User: What is the target here, and which part of it does the binder sit on? These are the two sequences I have.
Target sequence: MNYYKATEKFLYNYKFLKISIENMETELKELEPVGATAINYENEKTGITYKINKTVENEALHIISQKEILKNRIEKTKRLVNRIEKALETLNDSERKIIEKRYFETKQWFEIAYEAKYSEFWCREIKNRAINKLAVALFGVEAIEVEPVAK
Starting binder: MSDEGLSEEERKKRQIKRLKAITFVIDNEIDALESRLRDDPSKEERKKIKKAIKELFKMGDEIMAMIMALE

Structure prediction before any mutation:
């Protein structure tokens, strides 16, 4: 698995993942049981009343199932966002600024170098170090590069 | 794109824009070469890629110097 590229994918999608959570939470709030009314059980065995009660019961079960699926998606997405945010805490200020400019603000390397007052080479070296730190924070020991750079 | 009839200030702005466009192309090529390094190339291919990246940084530095001289 290419942990460097996987880390970049998570960073590029971070803002979209946060928006996705907000949209799913709104959708969850909009799911309401249909026709939760008091039904006269003495009339439940008439053909009409029985059919109405079964229709309402089936709709409620469907909504409950939809809510559960959506809750699971929200929780999974929140865990991923939390992992990314915790990984970002491992970065120093220079590393964090470079990552934010490149992956969250999608700036060009020339612009990043100009704003940071670093050479582009140095900005890219800071980025490489930051991505390697984030990869370990996100994926664990398997993301540690086994071959330290022999120059 | 013709610079004829433009003020000196407008000519500088156009040239800076052209130089920034060249920097963008160079940066995209460096990005592509760095991506190839992450795909575990052979030792010989890795050496060639690193050499190409160094030359592209040199070109980028020269273009940056041109932009700064115009600003």
């Amino acid at each position: 698995m290419n942990y460097y590229k996987a880390t970049e994918k998570f960073l590029y999608n971070y803002k979209f993942l946060k928006i996705s959570i907000e949209n799913m939470e709104t959708e969850l709030k909009e799911l309401e049981p249909v026709g939760a009314t008091a039904i006269n059980y003495e009339n439940e065995k008439t053909g009409i009343t029985y059919k109405i009660n079964k229709t309402v019961e089936n709709e409620a079960l469907h909504i409950i199932s939809q809510k559960e699926i959506l809750k699971n998606r929200i929780e999974k997405t929140k865990r991923l966002v939390n992992r990314i945010e915790k990984a970002l805490e491992t970065l120093n200020d220079s590393e964090r600024k470079i990552i934010e400019k490149r992956y969250f603000e999608t700036k060009q390397w020339f612009e990043i170098a100009y704003e940071a007052k670093y050479s582009e080479f140095w900005c890219r070296e800071i980025k490489n170090r930051a991505i390697n730190k984030l990869a370990v924070a996100l994926f664990g020991v398997e993301a540690i590069e086994v071959e330290p750079v022999a120059k | 794109m013709s610079d004829e009839g433009l003020s000196e200030e407008e000519r500088k702005k156009r040239q800076i824009k052209r130089l920034k466009a060249i920097t963008f192309v160079i940066d995209n090529e460096i990005d592509a070469l760095e991506s190839r390094l992450r795909d575990d190339p052979s030792k010989e291919e890795r050496k060639k890629i690193k050499k190409a990246i160094k030359e592209l940084f040199k070109m980028g530095d020269e273009i940056m110097a041109m932009i700064m001289a115009l600003e």

Model: The target is a phage transcriptional activator of the RinA family, from Bacillota; the chain shown may be only one domain. The site is mostly helical. Trp109 and Phe110 give it an aromatic patch, Arg102, Arg124 and Lys127 make it basic, and Glu120 and Phe121 lie close by. Tyr4, Lys5 and Asn128 line another part, along with Asn2 in a loop.

The binder is a 71-residue minibinder, and two of its helices make the contacts. In helix 1, Lys20 and Thr23 pack on target Phe110, while Asp31 and Glu34 form salt bridges with the basic residues. In helix 2, Phe57 and Met64 add nonpolar contacts. Everything here, poses and rankings alike, is a structure prediction model's opinion of the interface; no experiment stands behind it.

User: Start with Phe24 to Met, in helix 1. How does that design do?

Model: It ranks about level with the starting design, so the start remains the template. Phe24 packs on the target's Gln108, and Met24 does the same. Both side chains are large and nonpolar, which probably explains why the swap matters so little.

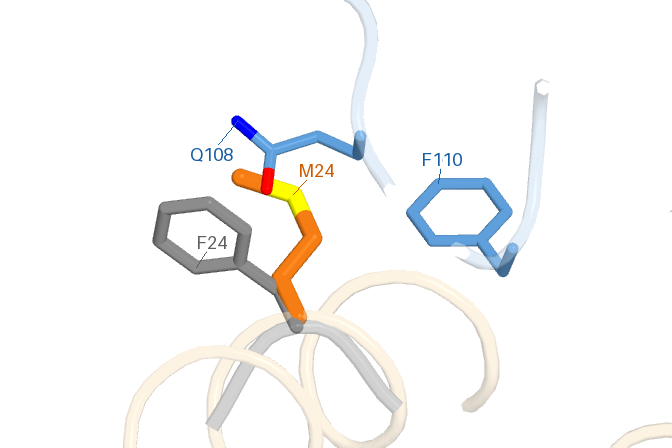
Phe24 to Met in the binder, with the old side chain gray, the new one orange, and target residues Gln108 and Phe110 blue. The close-ups each come from a single predicted structure, whose polar contacts are dashed; the text goes by what most predictions agree on, which may be fewer bonds.

User: Next, Met64 to Pro, in helix 2?

Model: This one ranks far worse, and the template stays put. Met64 packs on the target's Phe110; with Pro64 the model no longer settles on a confident pose. Proline disrupts helices, so the likely problem is damage to helix 2 itself as well as the loss of a nonpolar side chain.

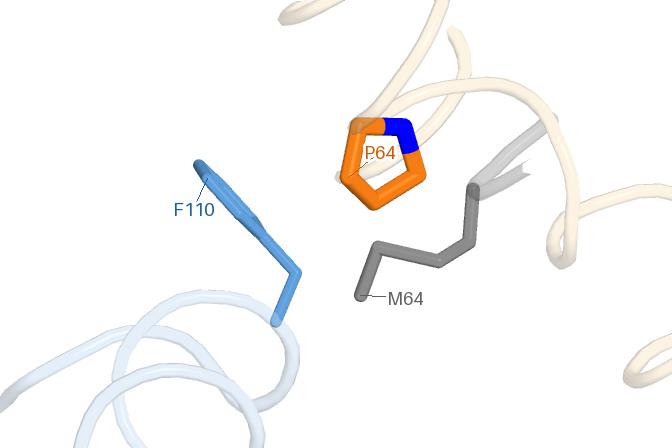
Met64 to Pro in the binder, near target residue Phe110.

User: What about Glu34 to Gln in helix 1? The two are nearly the same size.

Model: Even so, the change is strongly disfavored by the calculation and is not kept. Glu34 forms salt bridges with the target's Arg124 and Lys127. Gln34 is similar in size but neutral, and the confident pose disappears. The negative charge, rather than the bulk, seems to be what this basic spot needs.

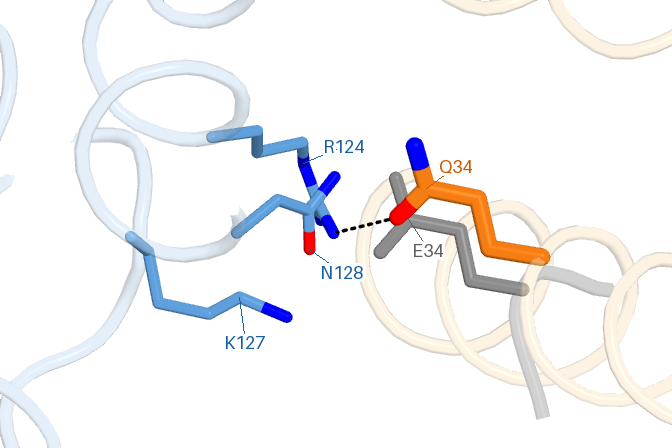
Glu34 to Gln in the binder, with target residues Arg124, Lys127 and Asn128.

User: And Lys20 to Glu, also in helix 1?

Model: By the score it is far inferior, so Lys20 stays. Lys20 packs on the target's Phe110, and no reliable pose survives with Glu20. Reversing the charge is a drastic change, and an acid appears to be a poor partner for this aromatic residue.

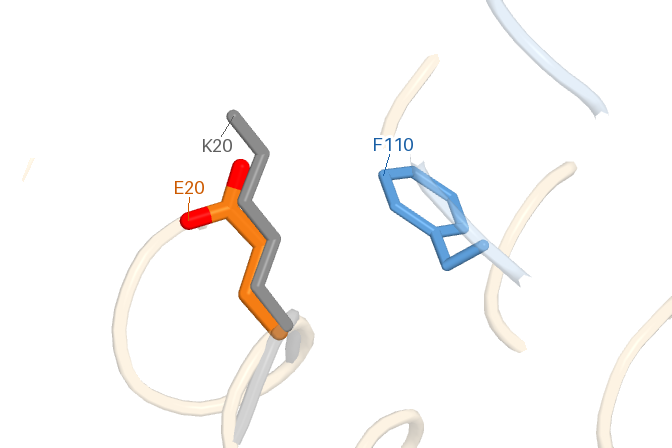
Lys20 to Glu in the binder, laid onto the earlier design's pose, near target residue Phe110.

User: Now Thr23 to Ile, one helical turn along from Lys20?

Model: That design ranks better and becomes the new template. Thr23 already packs on the target's Phe110, and Ile23 keeps that contact. Ile is larger and fully nonpolar, so it probably suits the aromatic ring better than Thr, which carries a hydroxyl.

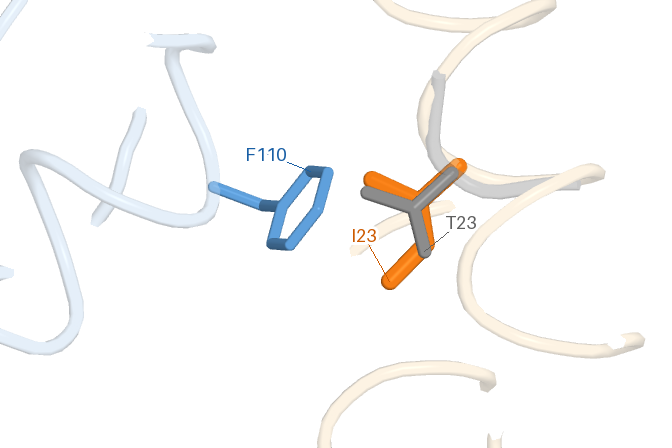
Thr23 to Ile in the binder, near target residue Phe110.

User: With Ile23 in place, what does Arg38 to His do, towards the end of helix 1?

Model: Almost nothing: the design ranks about the same, and the template is unchanged. Arg38 packs on the target's Tyr4, hydrogen-bonds to Asn128, and makes a backbone hydrogen bond to Asn2. His38 loses the Asn128 bond but keeps the other two contacts and also packs on Val149. The retained contacts may be enough to offset the loss.

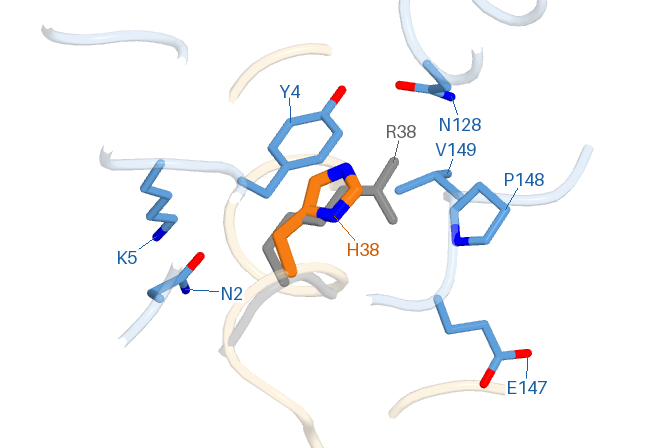
Arg38 to His in the binder, with target residues Asn2, Tyr4, Lys5, Asn128, Glu147, Pro148 and Val149.

User: Asp31 to Leu, in the middle of helix 1?

Model: It is computed to be highly unfavorable, and Asp31 is retained. Asp31 forms salt bridges with the target's Arg102 and Arg124 and a hydrogen bond to Trp109. Leu31 can make none of these, and the model finds no pose it trusts. Leaving two arginines without their acidic partner is the likely cost.

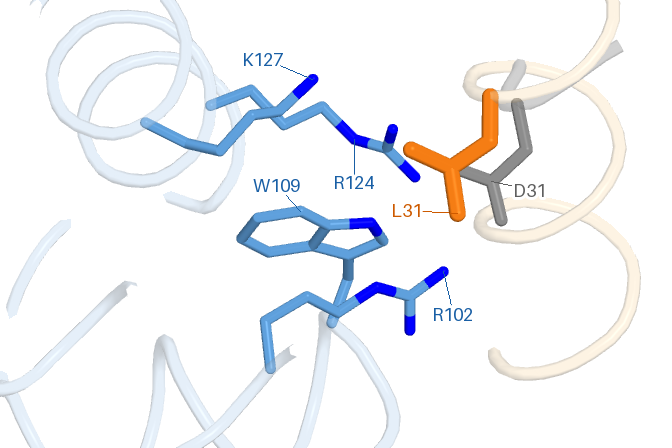
Asp31 to Leu in the binder, laid onto the earlier design's pose, with target residues Arg102, Trp109, Arg124 and Lys127.

User: Then Phe57 to Leu, in helix 2?

Model: The calculation favors this change, and the template now carries Leu57 as well as Ile23. Phe57 packs on the target's Glu120, Phe121 and Arg124; Leu57 keeps the first two and gives up Arg124. Elsewhere, the binder's Asp27 no longer packs on Trp109. The contact list gets shorter, so it doesn't explain the gain.

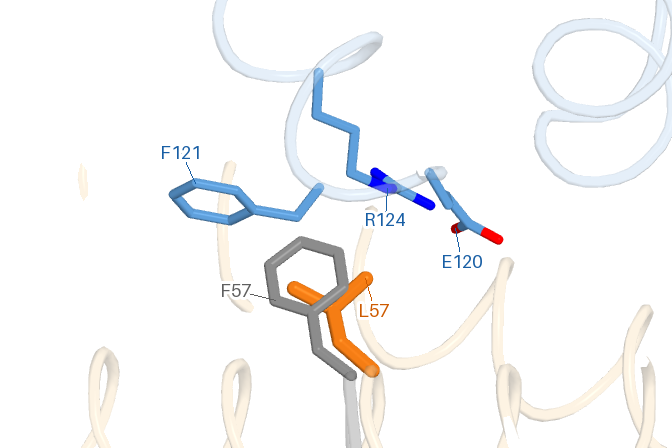
Phe57 to Leu in the binder, with target residues Glu120, Phe121 and Arg124.

User: Does Arg38 to His look any different on this newer template?

Model: No, it again ranks about the same and is not carried forward. As before, His38 keeps the backbone bond to the target's Asn2 and the packing on Tyr4, while losing the hydrogen bond to Asn128. This time there is no contact with Val149, so that extra touch doesn't seem to decide the result.

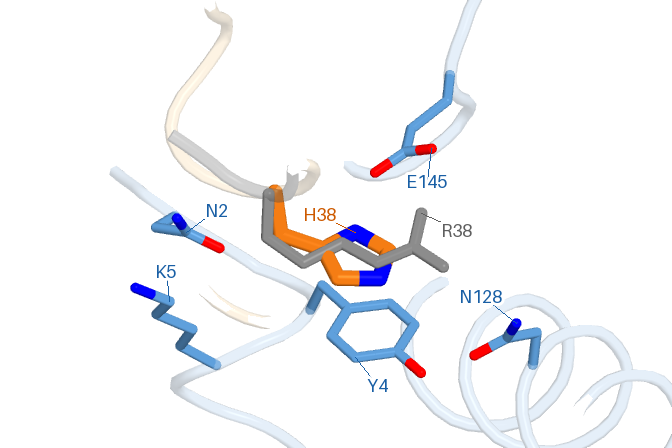
Arg38 to His in the binder carrying Leu57, with target residues Asn2, Tyr4, Lys5, Asn128 and Glu145.

User: Back to position 23: Ile23 to Val?

Model: The two are nearly tied, and Ile23 stays. Val23 still packs on the target's Phe110. Around it, Met64 gains packing on Phe110, while Ser35 loses a backbone hydrogen bond to Lys5. Val is slightly smaller but just as nonpolar, which fits the small effect.

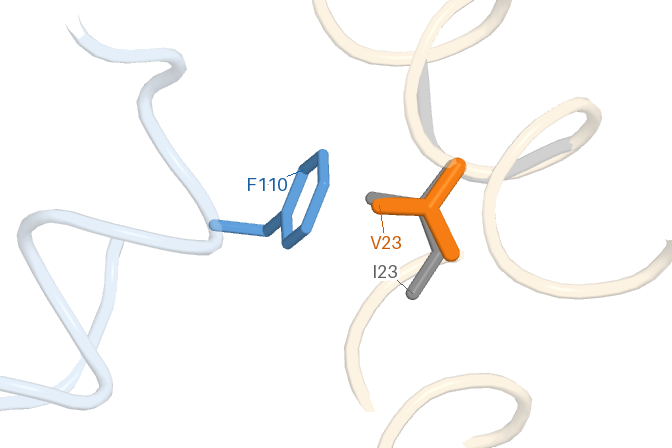
Ile23 to Val in the binder, near target residue Phe110.

User: Asp31 to Glu keeps the negative charge. Is that enough?

Model: Not according to the model: the design ranks far worse, and the template keeps Asp31. The salt bridges to the target's Arg102 and Arg124 and the hydrogen bond to Trp109 are lost along with the confident pose. Glu is one carbon longer than Asp, so this spot seems to need the shorter acid as well as the charge.

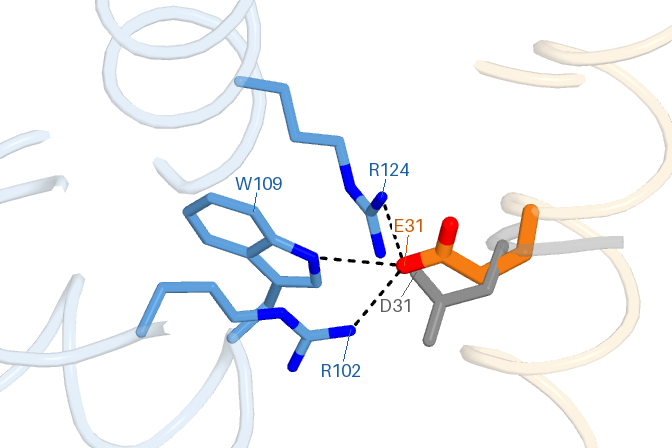
Asp31 to Glu in the binder, with target residues Arg102, Trp109 and Arg124.

User: Lys43 to Leu, near the start of helix 2?

Model: There is no real shift in rank, and the template stands. Lys43 has no steady contact with the target, and Leu43 only grazes Ala150. A residue at the margin of the interface has little to gain or lose.

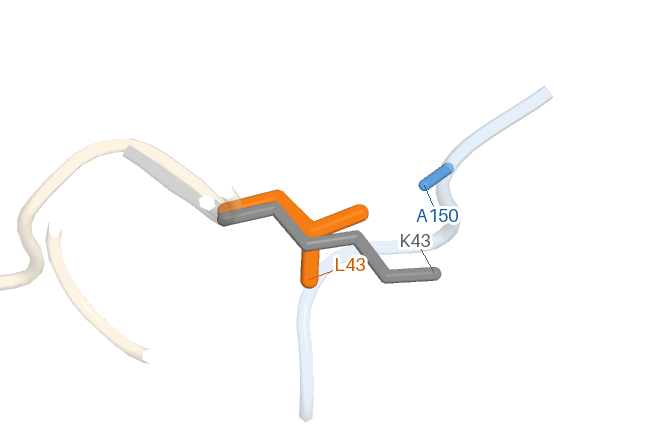
Lys43 to Leu in the binder, near target residue Ala150.

User: Ile23 to Ser, then?

Model: It is inferior by the score, so Ile23 remains. Ser23 still touches the target's Phe110. Asp27 even gains packing on Trp109 and a hydrogen bond to its backbone, and Met64 gains packing on Phe110, though Ser35 loses its backbone bond to Lys5. Those gains don't rescue the design, probably because Ser is small and polar where the ring favors nonpolar bulk.

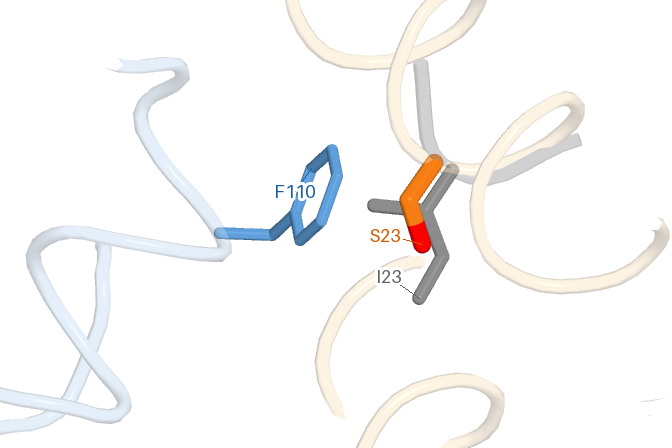
Ile23 to Ser in the binder, near target residue Phe110.

User: Lys20 to Arg keeps the positive charge. How does it rank?

Model: Worse than the template, though without the collapse seen with Glu20. Lys20 is kept. Arg20 still packs on the target's Phe110. Ser35 loses its backbone bond to Lys5, and the binder's Arg38 comes close to Lys127, a like charge. That crowding may cost something, but the contacts give no clear reason.

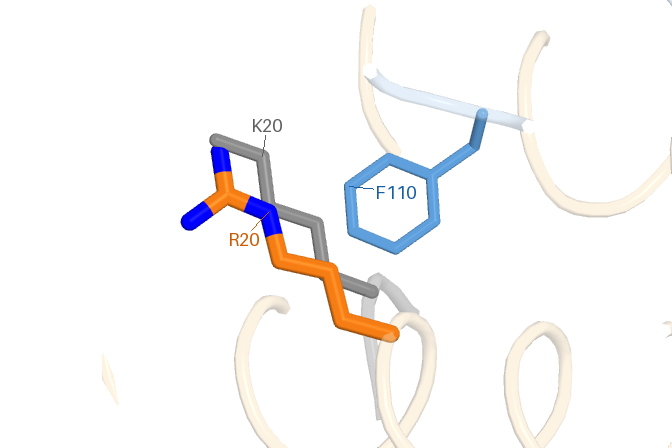
Lys20 to Arg in the binder, near target residue Phe110.

User: And Ile23 to Leu?

Model: This design ranks better, so the template now has Leu23 together with Leu57. Leu23 packs on the target's Phe110, as Ile23 did. In addition, Asp27 packs on Trp109 and hydrogen-bonds to its backbone, and Met64 packs on Phe110. Ile and Leu are equal in size and both nonpolar, so the side chain's shape may be what matters. The neighboring gains can't be the whole story, since they also appear with Ser23.

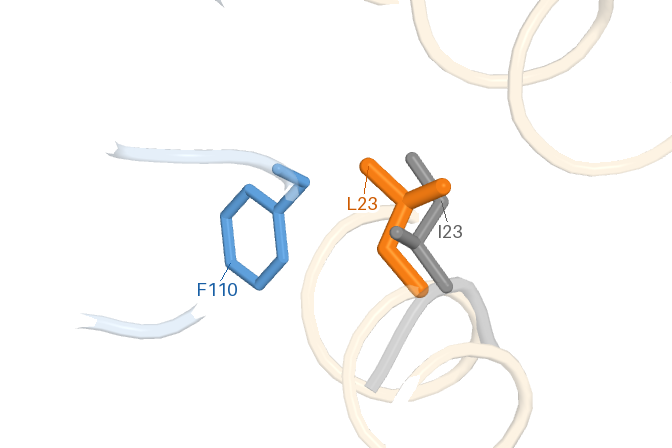
Ile23 to Leu in the binder, near target residue Phe110.

User: Phe24 to Val, on this template?

Model: It ranks about the same, and Phe24 stays. Val24 trades the contact with the target's Gln108 for packing on Phe110, while Met68 in helix 2 loses its packing on Tyr114. A nonpolar contact gained for one lost may explain the near tie.

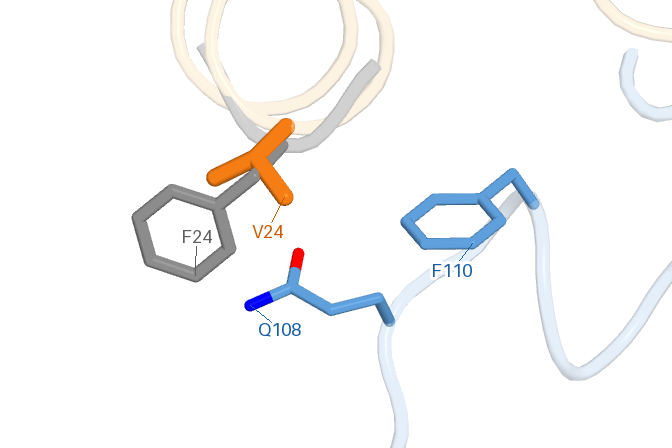
Phe24 to Val in the binder, with target residues Gln108 and Phe110.

User: Arg38 to His once more, now with Leu23?

Model: The answer is still about the same, with no change to the template. His38 keeps its contacts with the target's Asn2 and Tyr4, loses Asn128 and packs on Val149. The position tolerates either side chain on every template tried.

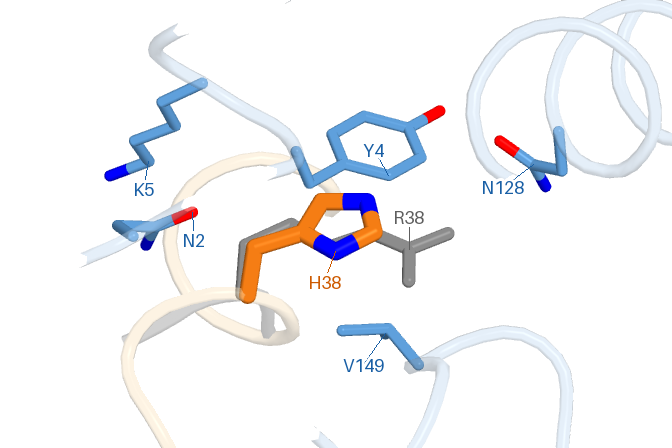
Arg38 to His in the binder carrying Leu23 and Leu57, with target residues Asn2, Tyr4, Lys5, Asn128 and Val149.

User: Lys13 to Ala, near the start of helix 1?

Model: No meaningful difference, and Lys13 is retained. Neither side chain has a steady contact with the target, which fits the flat result.

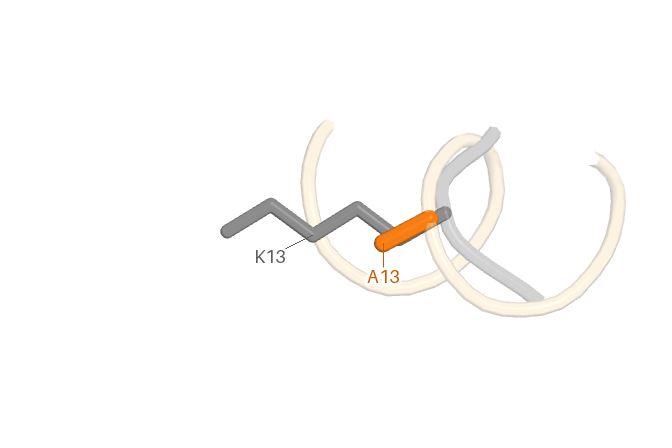
Lys13 to Ala in the binder, where no target residue is close enough to be drawn.

User: And Ile30 to His, in helix 1?

Model: The change is computed to be unfavorable, so Ile30 stays. Ile30 packs on the target's Arg124; His30 does too, and adds a hydrogen bond to it. That extra bond doesn't pay off, perhaps because His gives up nonpolar surface.

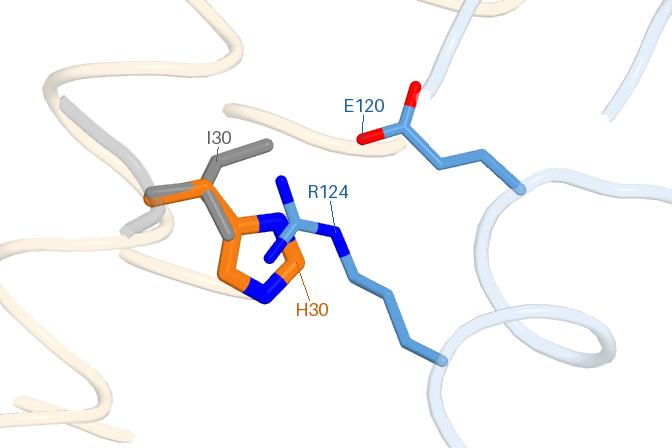
Ile30 to His in the binder, with target residues Glu120 and Arg124.

User: So where does the template end up?

Model: The best design is the one with Leu23 and Leu57, two changes from the start, and it ranks far better than the starting design.
Final binder: MSDEGLSEEERKKRQIKRLKAILFVIDNEIDALESRLRDDPSKEERKKIKKAIKELLKMGDEIMAMIMALE

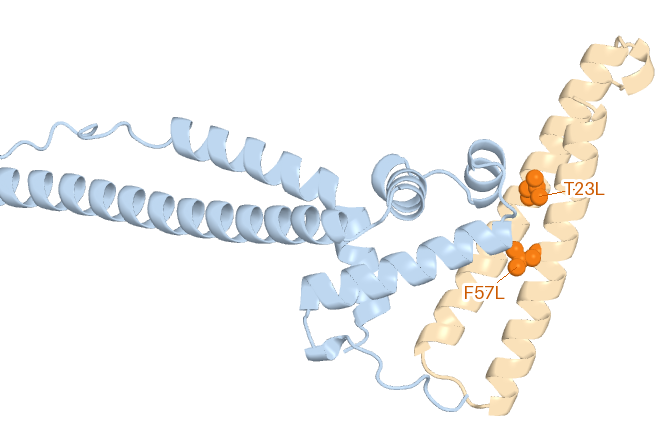
The whole final complex, with the target pale blue, the binder pale orange, and the side chains that differ from the start shown as orange spheres.

User: What does this target want from a binder, then?

Model: The predictions favor a helix that places acids against the basic patch and nonpolar side chains against Phe110. Position 31 calls for Asp specifically, facing Arg102, Arg124 and Trp109; both Leu and the longer Glu fail there. Position 34 needs a charged Glu for Arg124 and Lys127, since neutral Gln fails.

Against Phe110, position 23 does best with Leu; Ile and Val are close to each other, and Ser is worse. Position 20 prefers Lys: Arg is worse and Glu far worse. Position 30 favors nonpolar Ile over His, even beside an arginine. In helix 2, Leu beats Phe at position 57 for reasons the contacts leave open, and proline at position 64 is one to avoid.

Positions 24 and 38 are forgiving among the side chains tried, and 13 and 43 barely matter. Asp27, Ser35 and Asp39 also make predicted contacts, but none was varied, so their importance remains an open question.